The target is a putative pre-16S rRNA nuclease from Gammaproteobacteria: MTKPIEGVVIGFDFGLKRIGVAIGQTITRTATPEAIVASKDGKPDWEHISRLFEEWKPSAIVVGLPMRLNGEEQALTQPARKFGQRLSGRYQRPVYYIEEQLSSIEAEQRKTKTDQPMDDHAAQIILENWLDAL

The starting design is an 89-residue minibinder: SNDEKEERYDAIIEELIELLKKEEKEAQELLRKLKDPEFRKEWKKIIKELYDVLDDLIKGTKSLKVIIKDLIKVLEKVKEFLEKLKASQ

The predicted pose of the binder on its target:
């Protein structure tokens, strides 16, 4: 018998150059942007991610799956899925996926953009979508 | 009875959680508009406190009376923070 997911959850907005992170709570079903994790050549800064797991000790992991507007997979879909598998394996927490339809412009920004916003709204939205479905 | 007392604590906790949820959403909307890193930094501390209290509730590591006290403290911090945000617009 499995327990329902309760407590702090961590959400990820995957990109090849940067990864947005949000933290949420299942009781309030709310989320807040937390961090931007650097990625070099598709290799995330795992030390930074581990510090986030140490700080928040999340019960579950949520990963956005970038999709085309028509719902088909696109170049980032499989890398994001693999990233979720790596998270689950490293931190021994269940991973859940939320499909995120992106325009071609948004998808290209995820592959190339290194500019740093002060927060990552996309990771917050991904996590909120998962929290709303509970 | 003890059962009635615990039901009353549970009801108070549920009300506090609903209030905190509404206040958190309002704060997030205002923070998004302001784009001020010092307000964002202050908010992260408040949110960490809130989420930790809720984890204590889930894990049962504190009495419901202590949980209520902690939620009220966080609610007061959130309300004061919202007033700062609104005044800064």
């Amino acid at each position: 018998m499995t327990k329902p997911i309760e407590g702090v959850v961590i959400g990820f907005d995957f990109g090849l150059k940067r990864i947005g992170v949000a933290i949420g709570q299942t009781i309030t079903r709310t989320a807040t942007p937390e961090a931007i994790v650097a990625s070099k050549d598709g290799k995330p800064d795992w030390e930074h991610i581990s510090r986030l797991f140490e700080e928040w000790k999340p019960s579950a992991i949520v990963v956005g799956l970038p999709m085309r507007l028509n719902g088909e997979e696109q170049a980032l879909t499989q890398p994001a899925r693999k990233f979720g598998q790596r998270l689950s394996g490293r931190y021994q927490r269940p991973v859940y996926y939320i499909e995120e339809q992106l325009s071609s412009i948004e998808a290209e920004q995820r592959k190339t953009k290194t500019d740093q916003p002060m927060d990552d709204h996309a990771a917050q939205i991904i996590l909120e979508n998962w929290l709303d479905a509970l | 009875s003890n059962d009635e007392k615990e039901e009353r604590y549970d009801a108070i906790i549920e009300e506090l959680i609903e209030l905190l949820k509404k206040e958190e959403k309002e704060a997030q909307e205002l923070l998004r508009k302001l784009k001020d890193p010092e307000f964002r930094k202050e908010w992260k501390k408040i949110i960490k406190e809130l989420y930790d209290v809720l984890d204590d509730l889930i894990k049962g590591t504190k009495s419901l009376k202590v949980i209520i006290k902690d939620l009220i403290k966080v609610l007061e911090k959130v309300k004061e923070f919202l007033e700062k945000l609104k005044a800064s617009q």

The site centres on the target's strand residues Val8, Ile23, Gln25 and Arg29 to Glu34, along with a loop carrying Ile27 and Thr28. Target helices add Glu55, Trp56 and His121 at the margins. The binder lays two helices across this surface, with positions 17 to 32 on the first and 40 to 58 on the second.

All structures and binding outcomes here are computational predictions, and none has been measured. Each trial mutates the parent sequence, meaning the best binder up to that point.

## Trial 1: R40K, L54E

In the binder's second helix, Arg40 rests on target Pro33, and Leu54 on target Gln25 and Ile27. With R40K and L54E, computed binding goes down. Lys40 gains a salt bridge to target Asp120, and Glu54 keeps the leucine's partners. A carboxylate beside the nonpolar Ile27 may cost more than the new bridge returns.

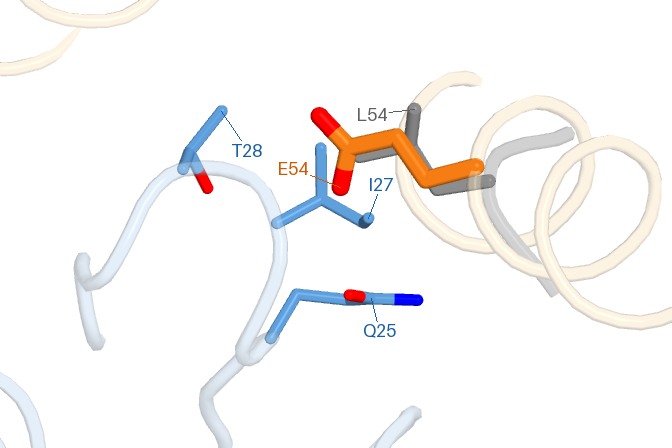
L54E beside target Gln25, Ile27 and Thr28, with the old side chain gray, the new one orange and target residues blue. Each close-up shows one of several predicted models, with close polar atoms joined by dashes; the discussion ignores those that don't recur across predictions.

## Trial 2: I17D, K44R, L54M

I17D and L54M replace two residues that lie against target Ile27, while K44R replaces a lysine hydrogen-bonded to the backbone of target Glu34. The modelled interface deteriorates sharply. Arg44 forms a salt bridge with Glu34 and Met54 extends to target Thr28, but Asp17 has no lasting contact. Lost hydrophobic cover over Ile27 is a plausible cause.

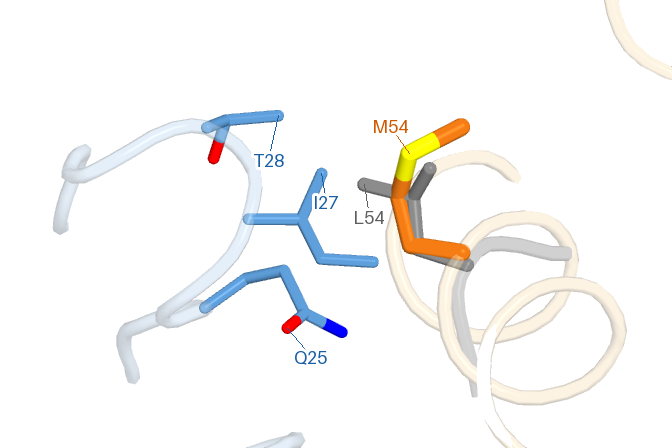
L54M with target Gln25, Ile27 and Thr28.

## Trial 3: Q28N, R32P

Q28N shortens a first-helix glutamine that hydrogen-bonds to target Thr32 and the Ala31 backbone. R32P removes an arginine lying on target His121. The variant scores far below the parent sequence. Both new residues keep those contacts, so the contacts do not explain the drop. Proline lacks a backbone NH and may disturb the helix.

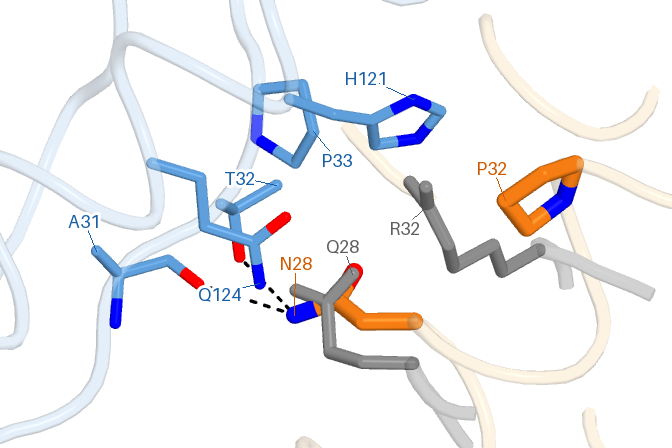
Q28N and R32P near target Ala31, Thr32 and His121.

## Trial 4: K21R, Y51V

The binder's Lys21 touches target Thr28. Its Tyr51 spreads over target Ile23, Gly24, Gln25 and Trp56, with hydrogen bonds to Gln25 and Thr30. Together, K21R and Y51V are expected to help, and both enter the parent sequence.

Arg21 hydrogen-bonds to the Thr28 backbone and lies along target Arg29 and Thr30. Val51 touches only target Val8, while binder Ile47 now reaches Trp56. Arginine's reach may secure the loop, or removing the bulky ring may let the helix settle. Either way, the tyrosine's many contacts prove dispensable in the model.

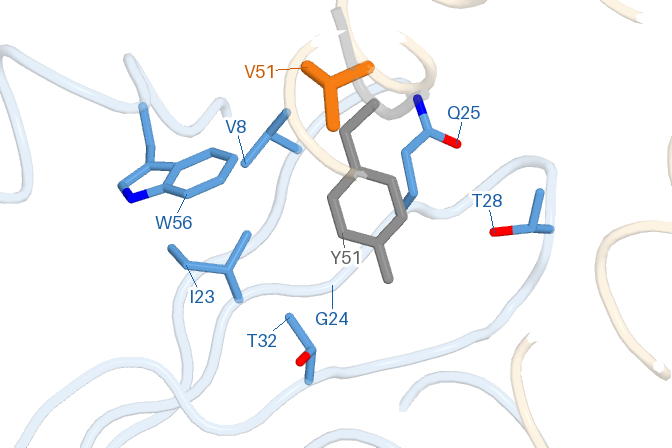
Y51V among target Val8, Ile23, Gln25 and Trp56.

## Trial 5: L50Y, I58L

L50Y enlarges a leucine that only grazes target Thr28, and I58L reshapes a residue seated on target Glu6 and Ile27. Computed binding falls steeply. Tyr50 leans on Thr28 and Leu58 keeps both partners, but binder Ile17, Lys25 and Ile47 each lose contact with a target residue. The added ring may nudge the helices out of position.

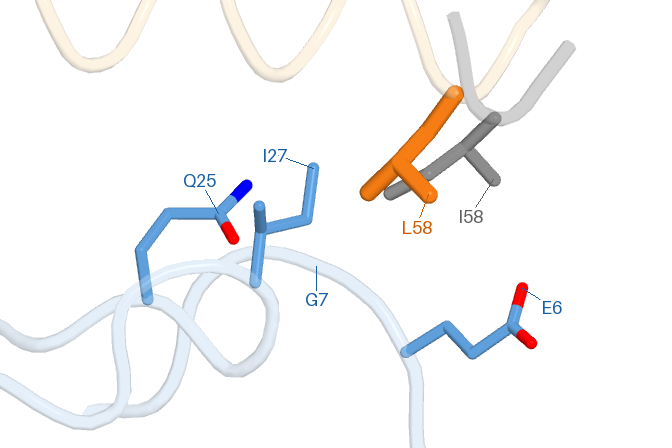
I58L next to target Glu6, Gln25 and Ile27.

## Trial 6: E24D, L50Y

E24D shortens a glutamate that both hydrogen-bonds to and rests against target Thr30. L50Y again replaces the leucine near target Thr28. By the model, this variant is much less likely to bind. Both new residues hydrogen-bond to Thr30, but position 24 stops packing against it. That loss may matter, though tyrosine at 50 is now common to two large declines.

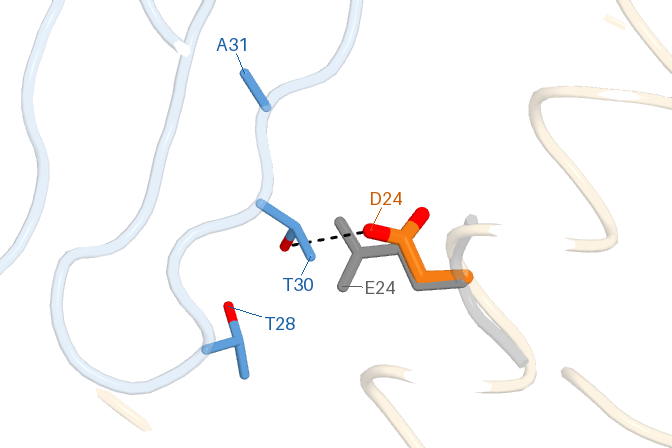
E24D facing target Thr28, Thr30 and Ala31.

## Trial 7: Q28R, K44Q

Binder Gln28 holds target Ala31 and Thr32, while Lys44 now forms salt bridges with target Glu34 and Glu55 and touches Trp56. Q28R with K44Q is expected to hurt badly. The model finds no reliable placement for this binder, so new contacts cannot be read. Arginine may be too long for the strand's edge, and glutamine gives up the charge that matches an acidic patch.

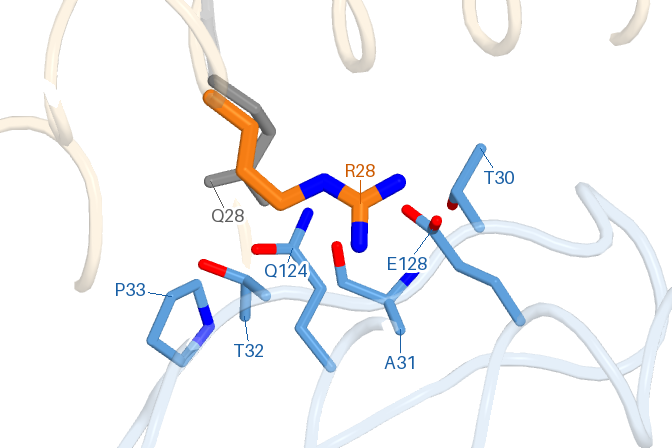
Q28R laid onto the parent's pose, near target Ala31, Thr32 and Gln124.

## Trial 8: R21N, V51I

R21N shortens the arginine running along target Thr28 to Thr30, and V51I adds a carbon to the valine on target Val8. The pair scores below the parent sequence. Asn21 keeps the backbone hydrogen bond to Thr28 but leaves Arg29, while Ile51 adds target Trp56. Reduced reach at 21 or extra bulk at 51 could be responsible.

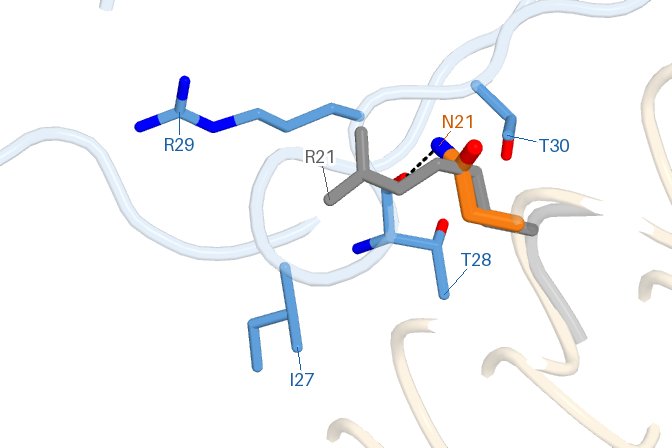
R21N alongside target Thr28, Arg29 and Thr30.

## Trial 9: R21Y, E24K, I47E

R21Y and E24K alter two residues that meet target Thr30, and I47E replaces an isoleucine on target Trp56. Computed binding drops a long way, leaving the binder's position uncertain. Glu47 would bring negative charge near target Glu34 and Glu55, a likely liability, but the three effects cannot be separated.

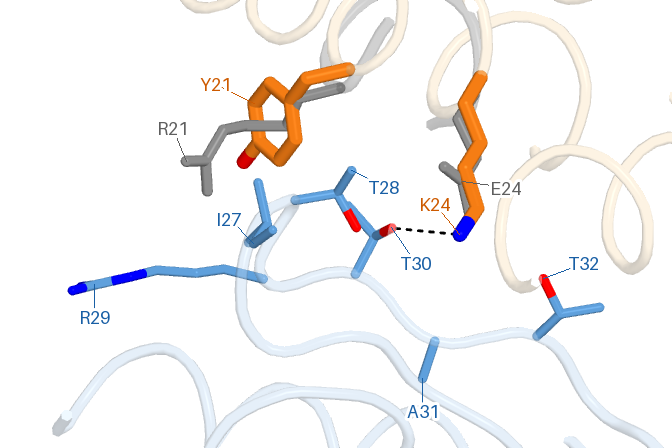
R21Y and E24K by target Thr28, Arg29 and Thr30.

## Trial 10: E24T, I58Y

E24T changes the glutamate bonded to target Thr30, and I58Y changes the isoleucine on target Glu6 and Ile27. The modelled interface deteriorates markedly. Thr24 touches Thr30 without a hydrogen bond, and Tyr58 keeps only Glu6. The ring may fit the loop poorly, leaving Ile27 less covered.

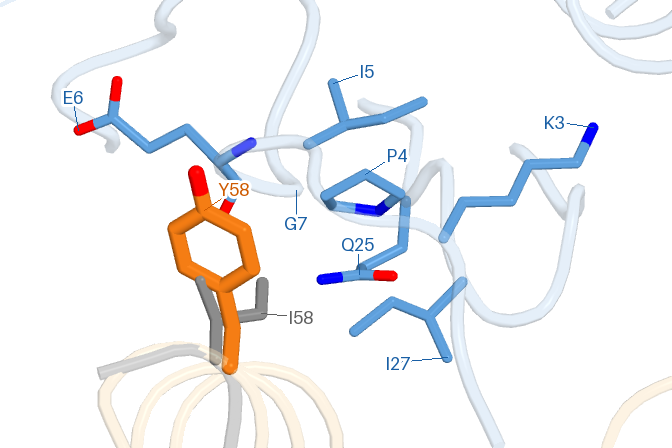
I58Y near target Glu6, Gly7 and Ile27.

## Trial 11: I17L, R32S

Binder Ile17 covers target Ile27 and Thr28, and Arg32 lies on target His121. With I17L and R32S, the design is far less likely to bind, by the model, and no dependable pose emerges. Leucine preserves hydrophobicity but changes the branching, while serine is probably too short to reach His121. Either could loosen the first helix.

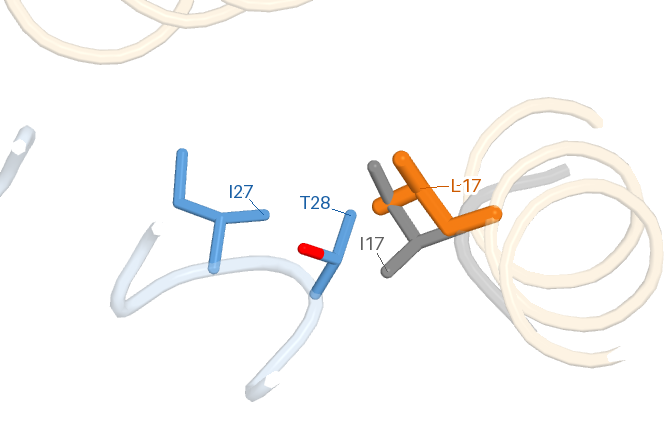
I17L against target Ile27 and Thr28.

## Trial 12: E24I, Q28N

E24I replaces the glutamate on target Thr30, and Q28N shortens the glutamine on target Ala31 and Thr32. Computed binding goes up, and both mutations are carried forward.

Ile24 rests on Thr30 with no hydrogen bond, and Asn28 keeps all the glutamine's contacts. Threonine's methyl group offers a nonpolar surface, which isoleucine may cover without the cost of stripping water from a charge. Because Q28N is tolerated here, proline becomes the likelier culprit in trial 3.

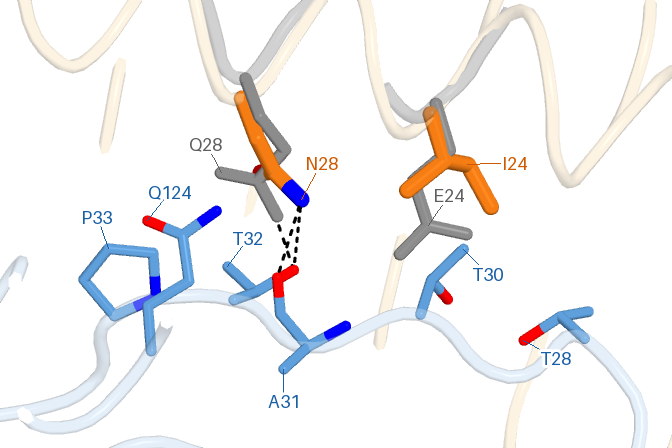
E24I and Q28N along target Thr30, Ala31 and Thr32.

## Trial 13: L54I, L57R

L54I alters the leucine on target Gln25 and Ile27, and L57R replaces one that just brushes Ile27. The combination is expected to hurt. Ile54 keeps its partners, but Arg57 finds no stable contact. Binder Ile58 also leaves Ile27, and Asn28 leaves target Thr32, suggesting that changes at this end shift the whole binder.

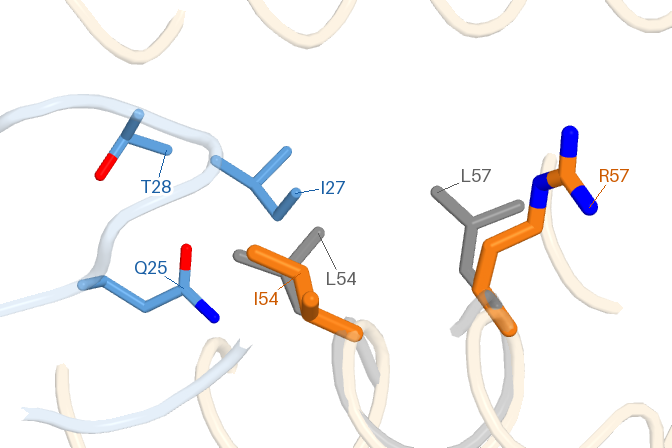
L54I and L57R around target Gln25, Ile27 and Thr28.

## Trial 14: N28S, K48E, L50A

Binder Asn28 bonds to target Ala31 and Thr32, Lys48 pairs with target Glu55 and lies on Trp56, and Leu50 skims target Thr28. The variant carrying N28S, K48E and L50A scores far below the parent sequence, with no trustworthy docked arrangement. Glu48 would turn attraction to Glu55 into repulsion. Serine may also fall short of the strand, and alanine may weaken the binder's own packing.

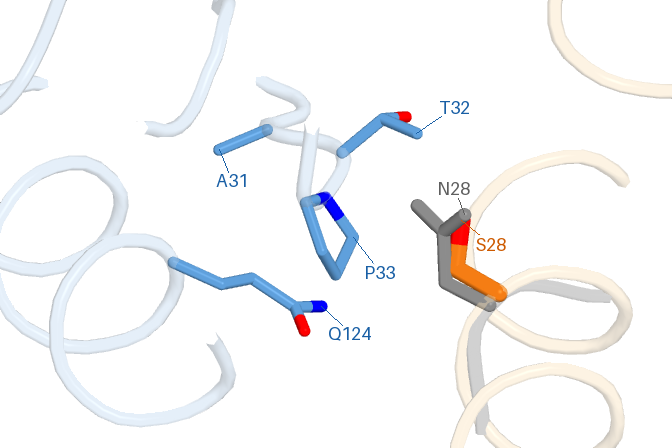
N28S laid onto the parent's pose, beside target Ala31 and Thr32.

## Trial 15: W43H, K48F

W43H shrinks a tryptophan in slight contact with target Thr32, and K48F replaces the lysine on target Glu55 and Trp56. Computed binding goes down sharply, and the model cannot settle on a pose. Phenylalanine cannot form the salt bridge to Glu55. Since Trp43 hardly meets the target, its loss may act through the binder's fold.

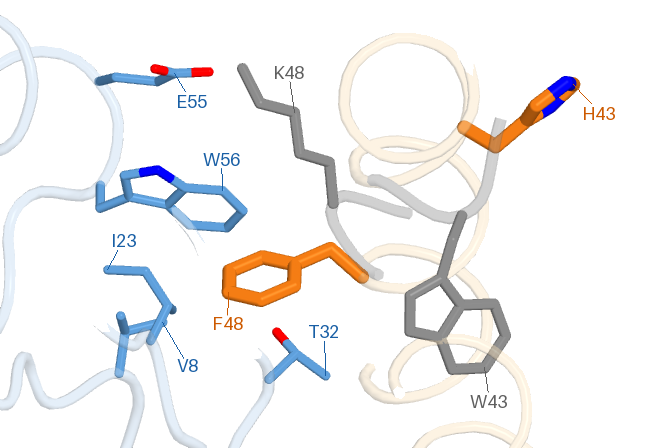
W43H and K48F with target Thr32, Glu55 and Trp56.

## Trial 16: I47R, V51N, S63P

I47R and V51N replace nonpolar residues on target Trp56 and Val8, respectively. S63P changes a binder loop residue with no regular target contact. The modelled interface improves, and all three join the parent sequence.

Arg47 lies on target Thr32 and forms a salt bridge with Glu34. Asn51 stays on Val8 and adds a hydrogen bond to target Gln25. Both plausibly suit the polar groups bordering this patch. Pro63 stays away from the target, though it might stiffen the loop, and no single mutation can be credited.

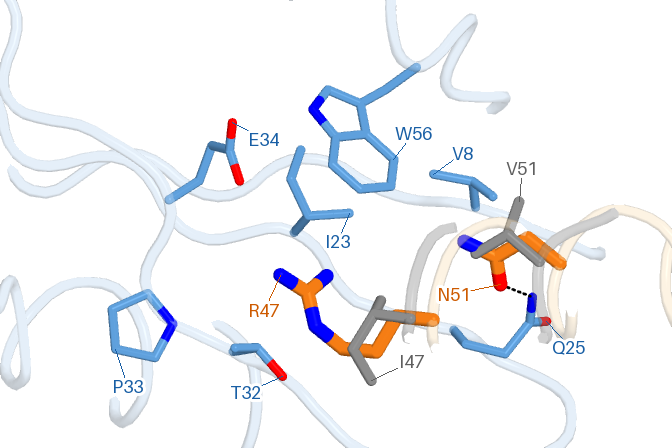
I47R and V51N among target Val8, Gln25, Thr32 and Glu34.

## Trial 17: R21L, R32T

Binder Arg21 now hydrogen-bonds to the backbone of target Thr28 and Arg29 and pairs with target Asp132, despite Arg29's nearby positive charge. Arg32 still lies on target His121. R21L with R32T is expected to hurt greatly, and the resulting pose is too uncertain to interpret. Leucine's side chain cannot make those polar bonds, and threonine probably misses His121.

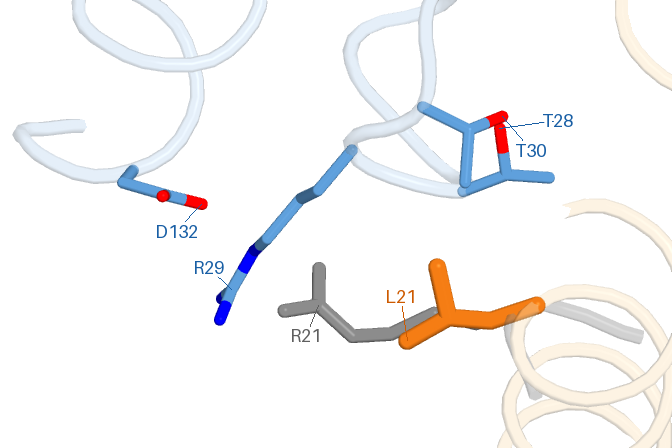
R21L near target Thr28, Arg29, Thr30 and Asp132.

## Trial 18: R21H, R40K

R21H replaces the same arginine on target Thr28, Arg29 and Asp132. R40K changes one that now only skirts target Pro33, Glu34, Met118 and Asp119. Computed binding is essentially unchanged, and the parent sequence stays. His21 keeps the Thr28 backbone bond and touches Arg29, while Lys40 remains peripheral. The salt bridge to Asp132 therefore appears dispensable.

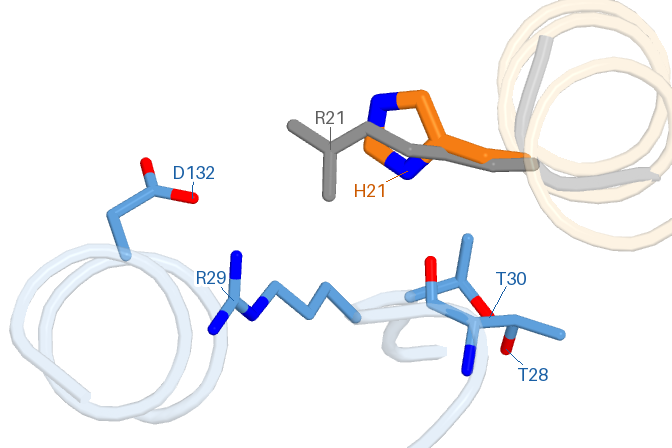
R21H with target Thr28, Arg29, Thr30 and Asp132.

## What the predictions favor

The best design is the one from trial 16: SNDEKEERYDAIIEELIELLRKEIKEANELLRKLKDPEFRKEWKKIRKELNDVLDDLIKGTKPLKVIIKDLIKVLEKVKEFLEKLKASQ

It carries K21R, E24I, Q28N, I47R, Y51N and S63P. Its modelled interface is confident, and it scores far above the starting design.

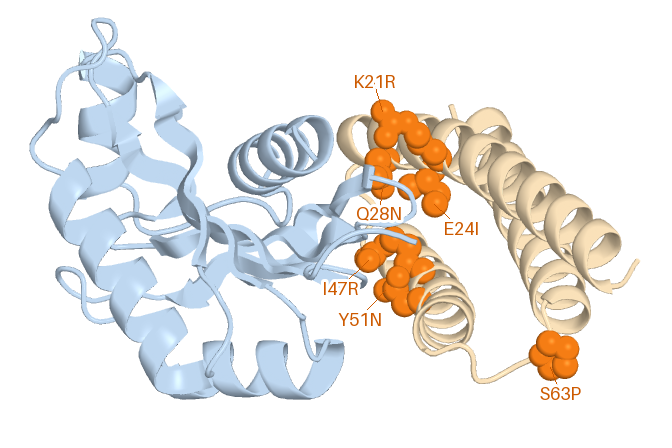
The final complex, with the target pale blue, the binder pale orange and side chains that differ from the start shown as orange spheres.

Because every trial combines mutations, preferences at single positions remain inferences. On the first helix, the predictions favor a residue at 21 that bonds to the target's Thr28 backbone and also reaches Arg29, as arginine and histidine do. They favor isoleucine at 24 over target Thr30, an amide at 28 for target Ala31 and Thr32, and arginine at 32 on target His121.

On the second helix, the model prefers positive side chains at 44, 47 and 48, facing target Glu34 and Glu55. Position 51 suits a compact residue on target Val8, with asparagine also able to bond to Gln25. Around target Ile27, binder Ile17, Leu54 and Ile58 supply hydrophobic cover, and even conservative swaps there appear only in lower-scoring variants.

The predictions argue against charges beside target Ile27, acidic residues facing target Glu34 and Glu55, tyrosine at binder positions 50 or 58, and proline or short side chains at binder position 32.